# Mutations in a minibinder against a molybdenum ABC transporter ATP-binding protein

The target was the molybdenum ABC transporter ATP-binding protein from Alphaproteobacteria.

Target sequence: MSFFPLAAVHFDHGDIDTFFSNIAEAFTQRGFVVCGVVQTRGEAGGECHCADMDLTTFGSNRTFRISQPLGNGSRGCRLHPGALAECSAFLEQELEKGPDLLILNRFGRGESEGRGFRDLMIRALALDIPVLTAVRPAYVESWSEFGAGAAADLAMSLEAALHWFDAIHPDCASAA

Starting binder sequence: KKNYSLEILEMMLENLKIIKKIIRGMLEEGGYSEKEKKYLKRKRQEDVTSKKMFIDNEKKKLQ

A model of the two together, with the target as the first chain:
């Protein structure tokens, strides 16, 4: 039941990105190599007035600005599809190095529509790399279809993530 | 040296089958080049082969 190497934290509110940063640190302290991204707030530069949206990679600490200004005097921002594609390509290369876990900050509308990090998750599964992400209620059905009904569903807690990871890596289950 | 229970080994085999189904379904939905499909299918087959051998060997230790 909870031995499946594809899992999502179910959340409605809260800071999923800080949660995953804490998860990545806890796993690293245990000697595991974590690949993936969280969303961070970058410092605004130039003329963009919206909150900057950055993806920051674990380990390598590369930052990809995935927001861009609308221009024409507007204060809004839009998604930067080229930057997202560059981030995905970088993470594909990182997966070839054989990390122990891929964390992607969320499974959202892009992934539910066949875009975003969906292909990266498939690549990780093909490489035998566990995947942990997060899903809001609006996307739970798409998430379930993506995992063929077998994906593990976790509460937003470090203990839940550690128990899941230990279950899929039975070395920890031997009770040292 | 690590010992696995029969229950864990059977769950690993079932997970292997489900993962194959997920990957096949996603590759069939399109958006993948033939080069990407070939690469991912090869990697999946290598992993399947390696894991089945591992699981079979561990099961023999339980008999």

All structures and effects on binding described here were computed, and none was measured.

## Candidate 1: Ile19 to Tyr

Ile19, in the binder's first helix, lay against the target's Phe4 and Pro5. Replacing it with tyrosine was expected to reduce affinity, so the starting design remained the current lead. The variant could not be placed reliably on the target. A large aromatic ring may have fitted poorly where a compact hydrocarbon had been.

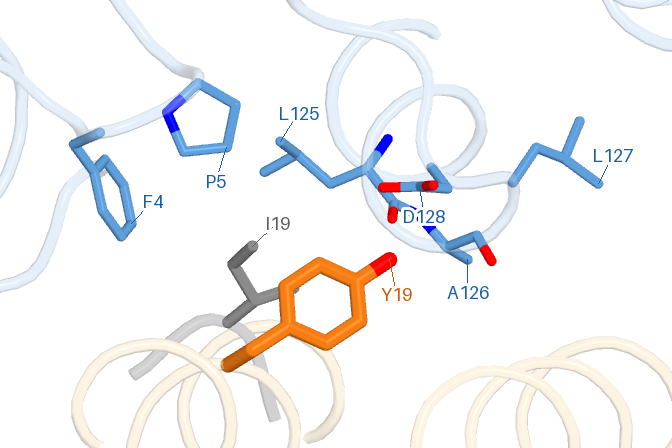
Ile19 to Tyr laid onto the earlier pose, with the old side chain gray, the new one orange and target residues, including Phe4, Pro5 and Leu125, blue. These views use one predicted model apiece and draw its polar contacts as dashes; the text goes by what most predictions agree on, which may be fewer bonds.

## Candidate 2: Lys2 to Ser and Lys51 to Arg

The binder's Lys2, in a loop, touched target Pro170, while Lys51 in its second helix formed a salt bridge with target Asp128. With serine and arginine in their places, the design was less likely to bind, by the model. No dependable pose emerged. Keeping a positive charge at position 51 was not enough here, though either mutation could have been responsible.

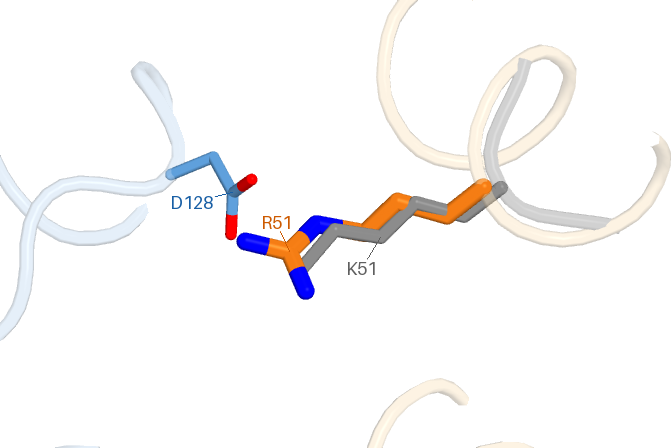
Lys51 to Arg near target Asp128, overlaid on the earlier pose.

## Candidate 3: Leu40 to Glu and Lys51 to His

Both mutations fell in the binder's second helix, where Leu40 rested on target Arg123 and Lys51 paired with target Asp128. Together they were predicted to destabilize the complex, and the new contacts were uncertain. Glutamate might attract arginine, but it gives up hydrophobic surface, and a mostly neutral histidine would probably replace lysine poorly.

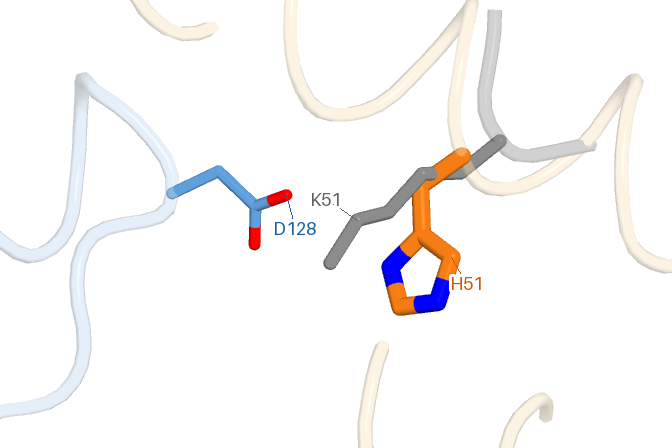
Lys51 to His beside target Asp128, superimposed on the earlier pose.

## Candidate 4: Ile18 to Pro and Leu40 to Val

Binder Ile18 contacted the target's Phe4 and Ala150, and binder Leu40 met target Arg123. This pair of mutations was expected to reduce affinity sharply. There was no trustworthy pose to interpret, but proline lacks the backbone NH that a helix uses for hydrogen bonding and may have distorted the first helix. Valine's shorter reach could also have contributed.

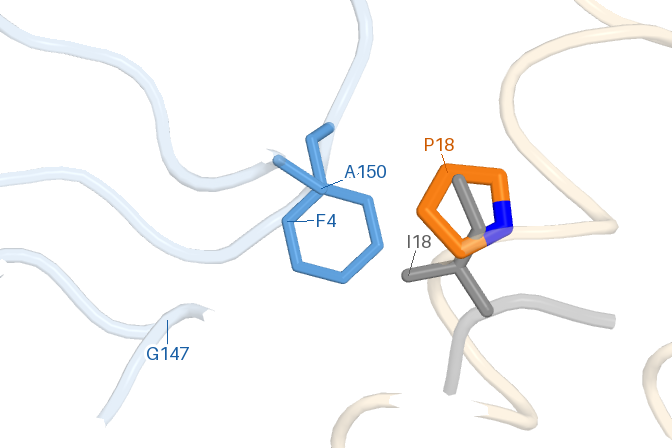
Ile18 to Pro with target Phe4, Gly147 and Ala150.

## Candidate 5: Ile22 to Val and Asp47 to Gln

In the binder's first helix, Ile22 touched target Phe4, Gly147 and Ala148. In its second, Asp47 sat against target Asp128, bringing negative charges together. The mutations were predicted to stabilize the complex greatly, and this candidate became the current lead.

The pose shifted. Val22 kept target Phe4 and Ala148, and Gln47 still met target Asp128. Binder Met26 gained contact with target Leu125, and binder Leu27 with target Ile122. The binder's Asn15 and Ile18 loosened from target Phe4, with Asn15 trading its hydrogen bond to target Phe3 for packing. Relief of charge repulsion was a plausible cause of the gain, although neither mutation was tested alone.

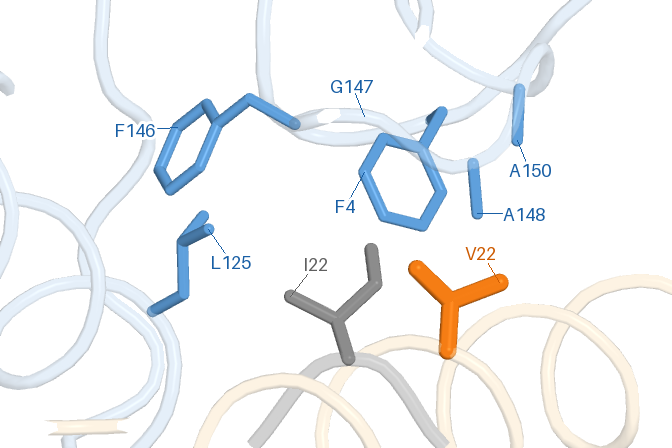
Ile22 to Val among target residues including Phe4, Gly147 and Ala148.

## Candidate 6: Asn15 to Gln and Ile23 to Leu

Along the current lead's first helix, Asn15 touched target Phe3, and Ile23 touched target Leu125 and Ala126. By the model, the double mutant was much less likely to bind. Both new residues kept those partners, and Gln15 added a hydrogen bond to the Phe3 backbone, while binder Leu27 lost target Ala126. These modest differences did not explain so large a drop.

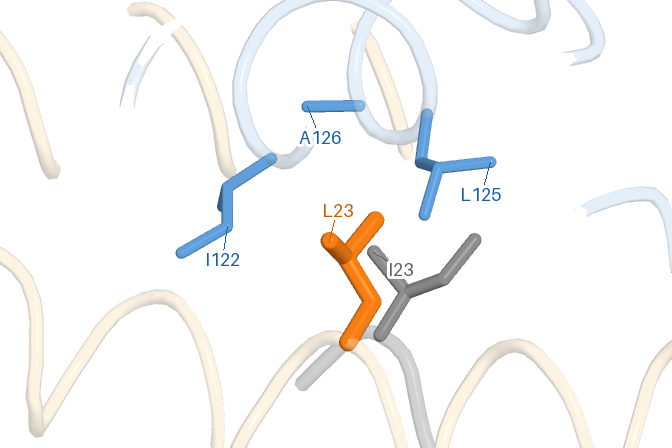
Ile23 to Leu with target Ile122, Leu125 and Ala126.

## Candidate 7: Arg44 to Leu

Arg44, in the binder's second helix, leaned on target Ala126 and formed a salt bridge with target Asp128. Leucine there was expected to enhance affinity, and it joined Val22 and Gln47 in the current lead.

Leu44 only grazed Ala126, but binder Gln47 now made hydrogen bonds to the backbone of target Leu125 and Ala126. Removing the long arginine may have let glutamine settle against the end of that target helix, outweighing the lost salt bridge.

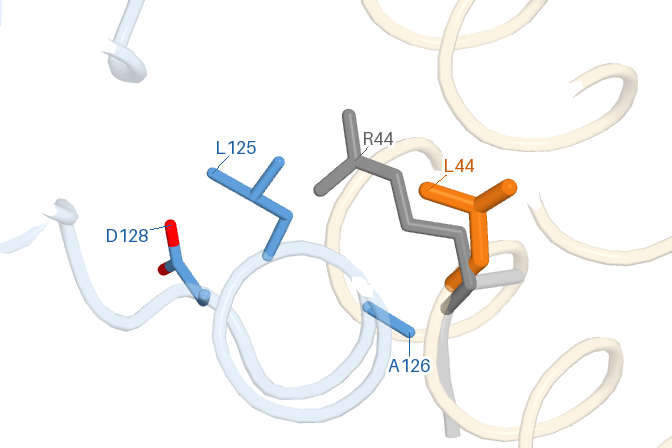
Arg44 to Leu near target Leu125, Ala126 and Asp128.

## Candidate 8: Gly30 to Asp and Lys51 to Trp

Gly30, in the loop between the binder's helices, brushed target Arg118 and Asp119, while binder Lys51 bridged to target Asp128. The mutations were predicted to destabilize the complex severely, leaving its arrangement uncertain. Tryptophan could not preserve the salt bridge, and aspartate may have strained the turn or repelled Asp119. Their effects could not be separated.

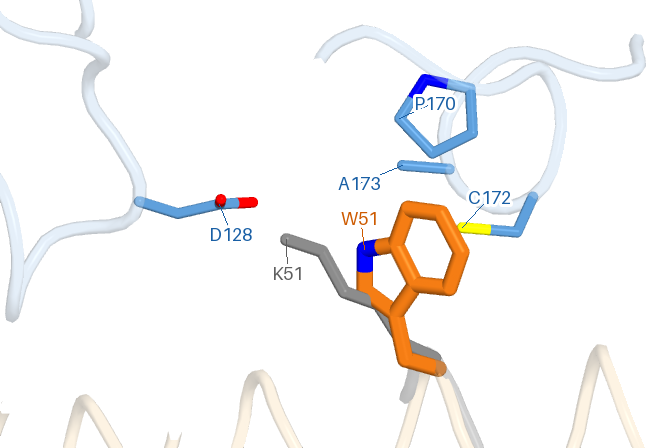
Lys51 to Trp placed on the earlier pose, with target Asp128, Pro170, Cys172 and Ala173.

## Candidate 9: Ile18 to Met and Leu40 to Val

Binder Ile18 now had only glancing contact with target Phe4, whereas binder Leu40 lay across target Arg123 and Ala126. Changing both was expected to reduce affinity greatly.

Met18 reached target Ala150, and Val40 switched to target Ile122. Binder Tyr39 and Lys43 gained packing, but binder Leu27, Glu29 and Gly31 lost their links to target Ile122, Arg118 and Asp119, respectively. The pair seemingly loosened the region around the binder's connecting loop.

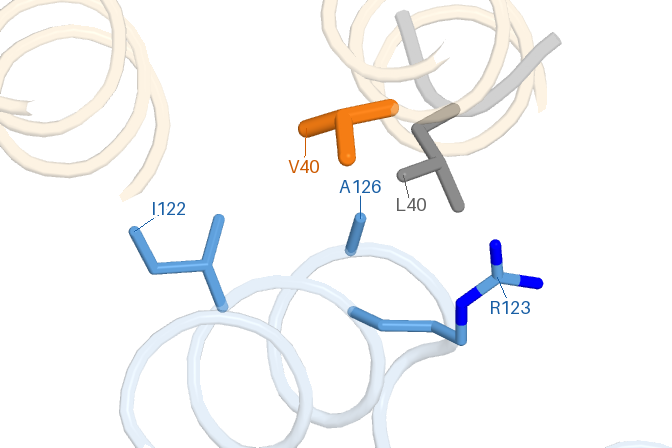
Leu40 to Val with target Ile122, Arg123 and Ala126.

## Candidate 10: Phe54 to Arg

Phe54, late in the binder's second helix, touched target Cys172. Arginine left predicted affinity essentially unchanged and was not carried forward. It found no lasting partner on the target, suggesting that the original contact had contributed little.

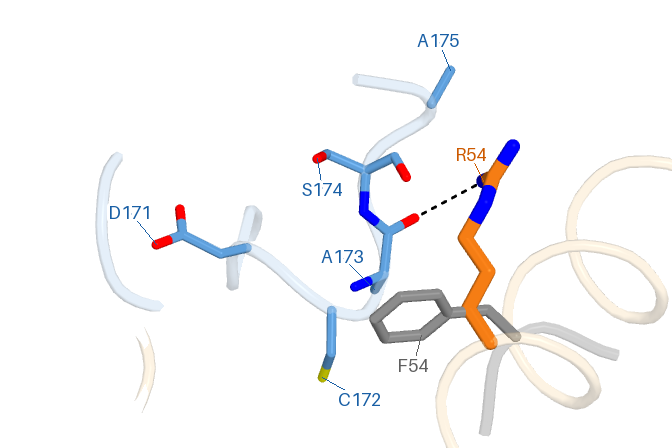
Phe54 to Arg beside the target stretch from Asp171 to Ala175.

## Candidate 11: Ile19 to Phe

In the current lead, Ile19 still rested on target Phe4 and Pro5. Phenylalanine made the design less likely to bind, by the model. The ring kept both partners and reached target Leu125, and binder Lys2 picked up target Asp166. However, binder Met26 lost Leu125, binder Glu29 lost its salt bridge, and binder Tyr32 lost a hydrogen bond to the backbone of target Arg123. The added bulk probably disturbed the surrounding fit.

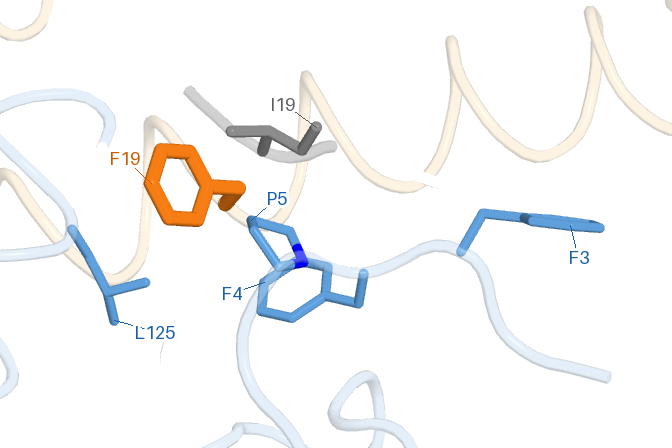
Ile19 to Phe with target Phe3, Phe4, Pro5 and Leu125.

## Candidate 12: Leu40 to Gln

This mutation changed only binder Leu40, which covered target Arg123 and Ala126. It was predicted to destabilize the complex strongly, and no reliable pose was found. The hydrocarbon stem of arginine and the methyl group of alanine likely called for a nonpolar partner of leucine's reach. That reading also fitted the earlier candidates carrying glutamate or valine here.

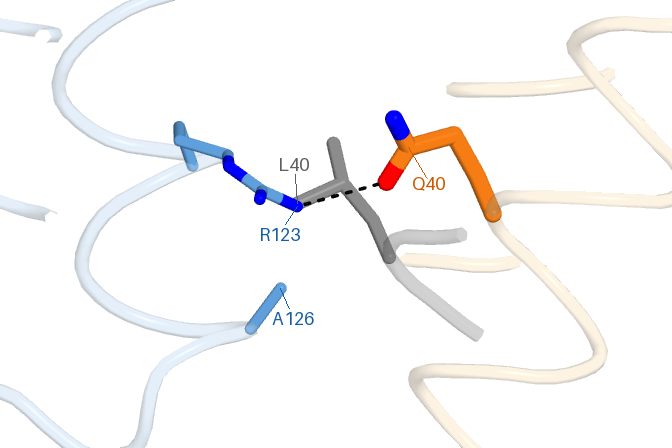
Leu40 to Gln beside target Arg123 and Ala126.

## Candidate 13: Ile19 to Tyr and Phe54 to Tyr

Tyrosines replaced binder Ile19, next to target Phe4 and Pro5, and binder Phe54, next to target Cys172. The combination was expected to reduce affinity. Tyr19 kept its neighbors and hydrogen-bonded to the backbone of target Leu125, while Tyr54 only skimmed target Pro170. Position 54 may have played a part, but the result agreed with the single mutants in suggesting that rings suited position 19 poorly.

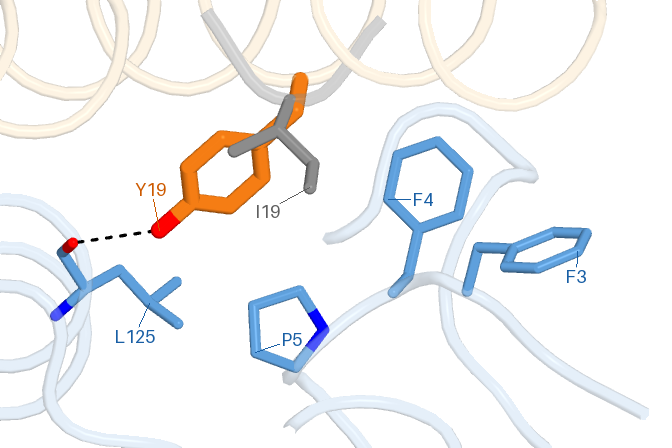
Ile19 to Tyr with target Phe3, Phe4, Pro5 and Leu125.

## Candidate 14: Met26 to Lys and Glu29 to Asn

Near the end of the binder's first helix, Met26 nestled against target Ile122, Leu125 and Phe146, and Glu29 paired with target Arg118. The mutated design was far less likely to bind, by the model.

The binder shifted, leaving Lys26 in faint contact with another surface, including target Pro5, Asp128 and Ile168, and Asn29 without a steady partner. Binder Asn15, Val22 and Tyr32 lost packing too. A charge was probably unwelcome in methionine's hydrophobic site, though the missing salt bridge may have added to the cost.

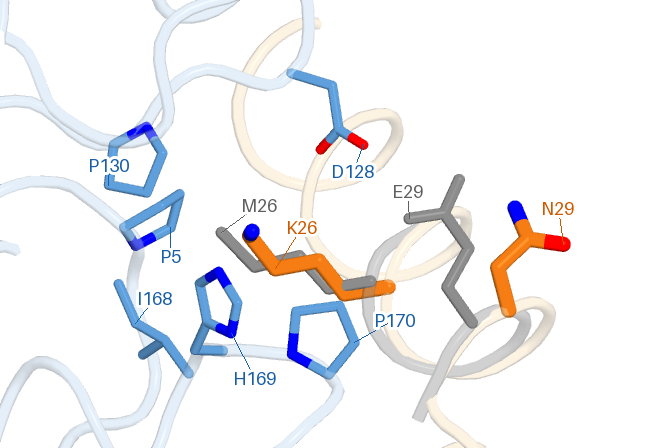
Met26 to Lys and Glu29 to Asn, with the old binder laid onto the new pose near target Pro5, Asp128, Pro130 and Ile168.

## Candidate 15: Asn15 to Glu and Glu36 to Asp

Binder Asn15 touched target Phe3. Glu36, in the binder's second helix, formed a salt bridge with target Arg123 while lying near the like-charged target Glu92. The mutations were predicted to destabilize the complex markedly. Glu15 still met Phe3, but Asp36 held no stable contact, and binder Glu29 lost its salt bridge. Aspartate may have been too short to reach Arg123, although the new charge at position 15 could also have mattered.

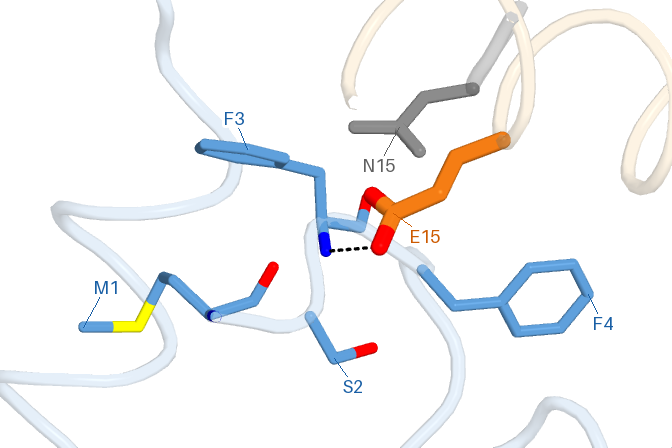
Asn15 to Glu beside target Met1, Ser2, Phe3 and Phe4.

## Candidate 16: Tyr4 to Asn

Tyr4, in the binder's opening loop, lightly touched target Asp171. Asparagine was expected to reduce affinity. It made no persistent contact, and binder Phe54 parted from target Cys172. The ring may have helped steady this edge of the interface, but such marginal contacts explained the result only weakly.

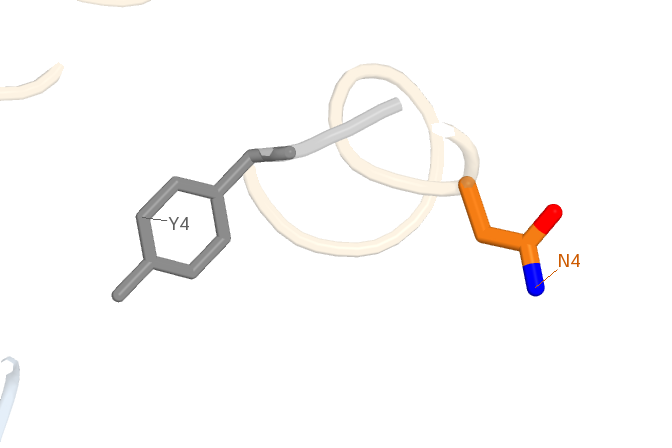
Tyr4 to Asn, with the old binder laid onto the new pose and no target residue near enough to draw.

## Candidate 17: Lys51 to Val

Binder Lys51, the salt-bridge partner of target Asp128, was here mutated alone. By the model, valine made binding much less likely, and the binder's placement was unresolved. Losing the charge pair was the simplest explanation. Since the earlier candidate with arginine here had also fallen behind, lysine's shape may have mattered as well.

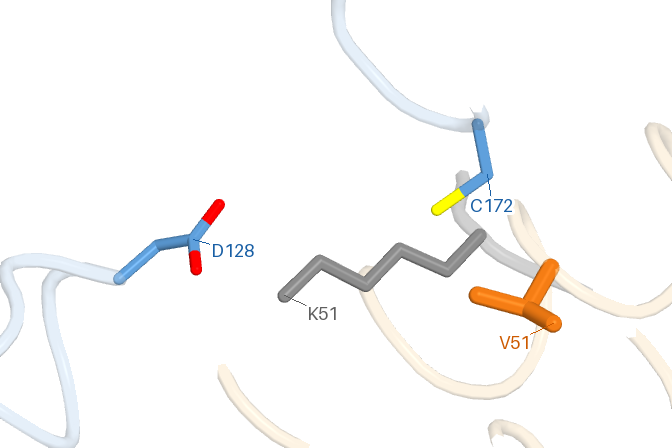
Lys51 to Val overlaid on the earlier pose, with target Asp128 and Cys172.

## Candidate 18: Val22 to Ile and Leu27 to Ile

In the binder's first helix, Val22 contacted target Phe4 and Ala148, and Leu27 contacted target Ile122 and Ala126. Isoleucine at both positions was predicted to stabilize the complex, making this the current lead.

The restored Ile22 kept valine's partners, while Ile27 touched its own only lightly. Binder Met26 gained target Phe4, although binder Glu29 lost its salt bridge and binder Phe54 lost target Cys172. Better packing around Phe4 may have outweighed those losses, but neither mutation could be credited separately.

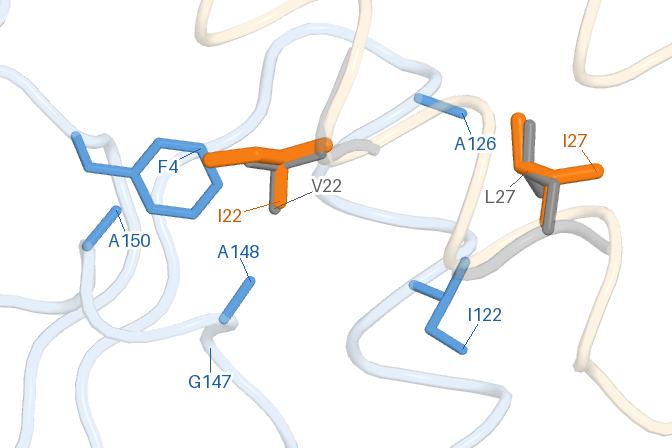
Val22 to Ile and Leu27 to Ile with target residues including Phe4, Ile122, Ala126 and Ala148.

## The overall best design and what the predictions favored

Candidate 18 was the best design and, by the model, far more likely to bind than the start. It carried Leu27 to Ile, Arg44 to Leu and Asp47 to Gln, and its interface was predicted with confidence.

Final binder sequence: KKNYSLEILEMMLENLKIIKKIIRGMIEEGGYSEKEKKYLKRKLQEQVTSKKMFIDNEKKKLQ

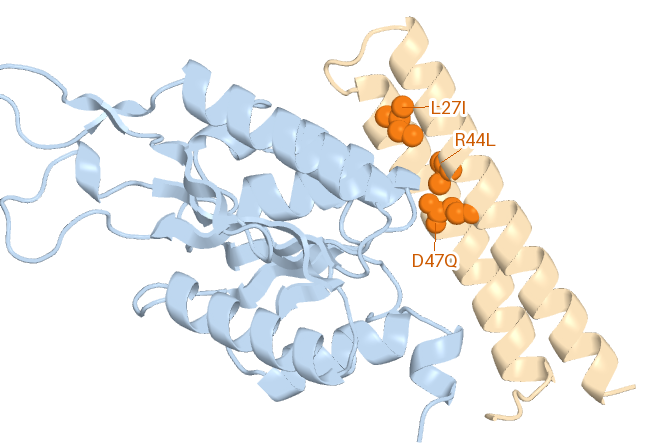
The whole final complex, with the target pale blue, the binder pale orange and side chains that differ from the start as orange spheres.

On the binder's first helix, the predictions favored nonaromatic, hydrophobic side chains. Ile19, Ile22, Ile23 and Met26 gathered around target Phe4 and between them covered target Pro5, Ile122, Leu125 and Ala126. On the second helix, they favored Leu40 against target Arg123 and Ala126.

Polar contacts bordered this patch. Near target Asp128, the preferred binder combination was Lys51 for the salt bridge, neutral Gln47 for hydrogen bonds to the target backbone, and leucine over arginine at position 44. Binder Glu36 paired with target Arg123, binder Gly31 and Tyr32 hydrogen-bonded to target Asp119, and binder Tyr4 held target Pro170. Position 54 appeared to matter little.

The predictions argued against aromatic rings at binder position 19, polar residues at 40, and giving up Lys51 or Tyr4. Less directly, paired mutations cautioned against proline in the first helix, a charge at 26, shorter side chains at 36 or 40, and an acid at 47 facing target Asp128.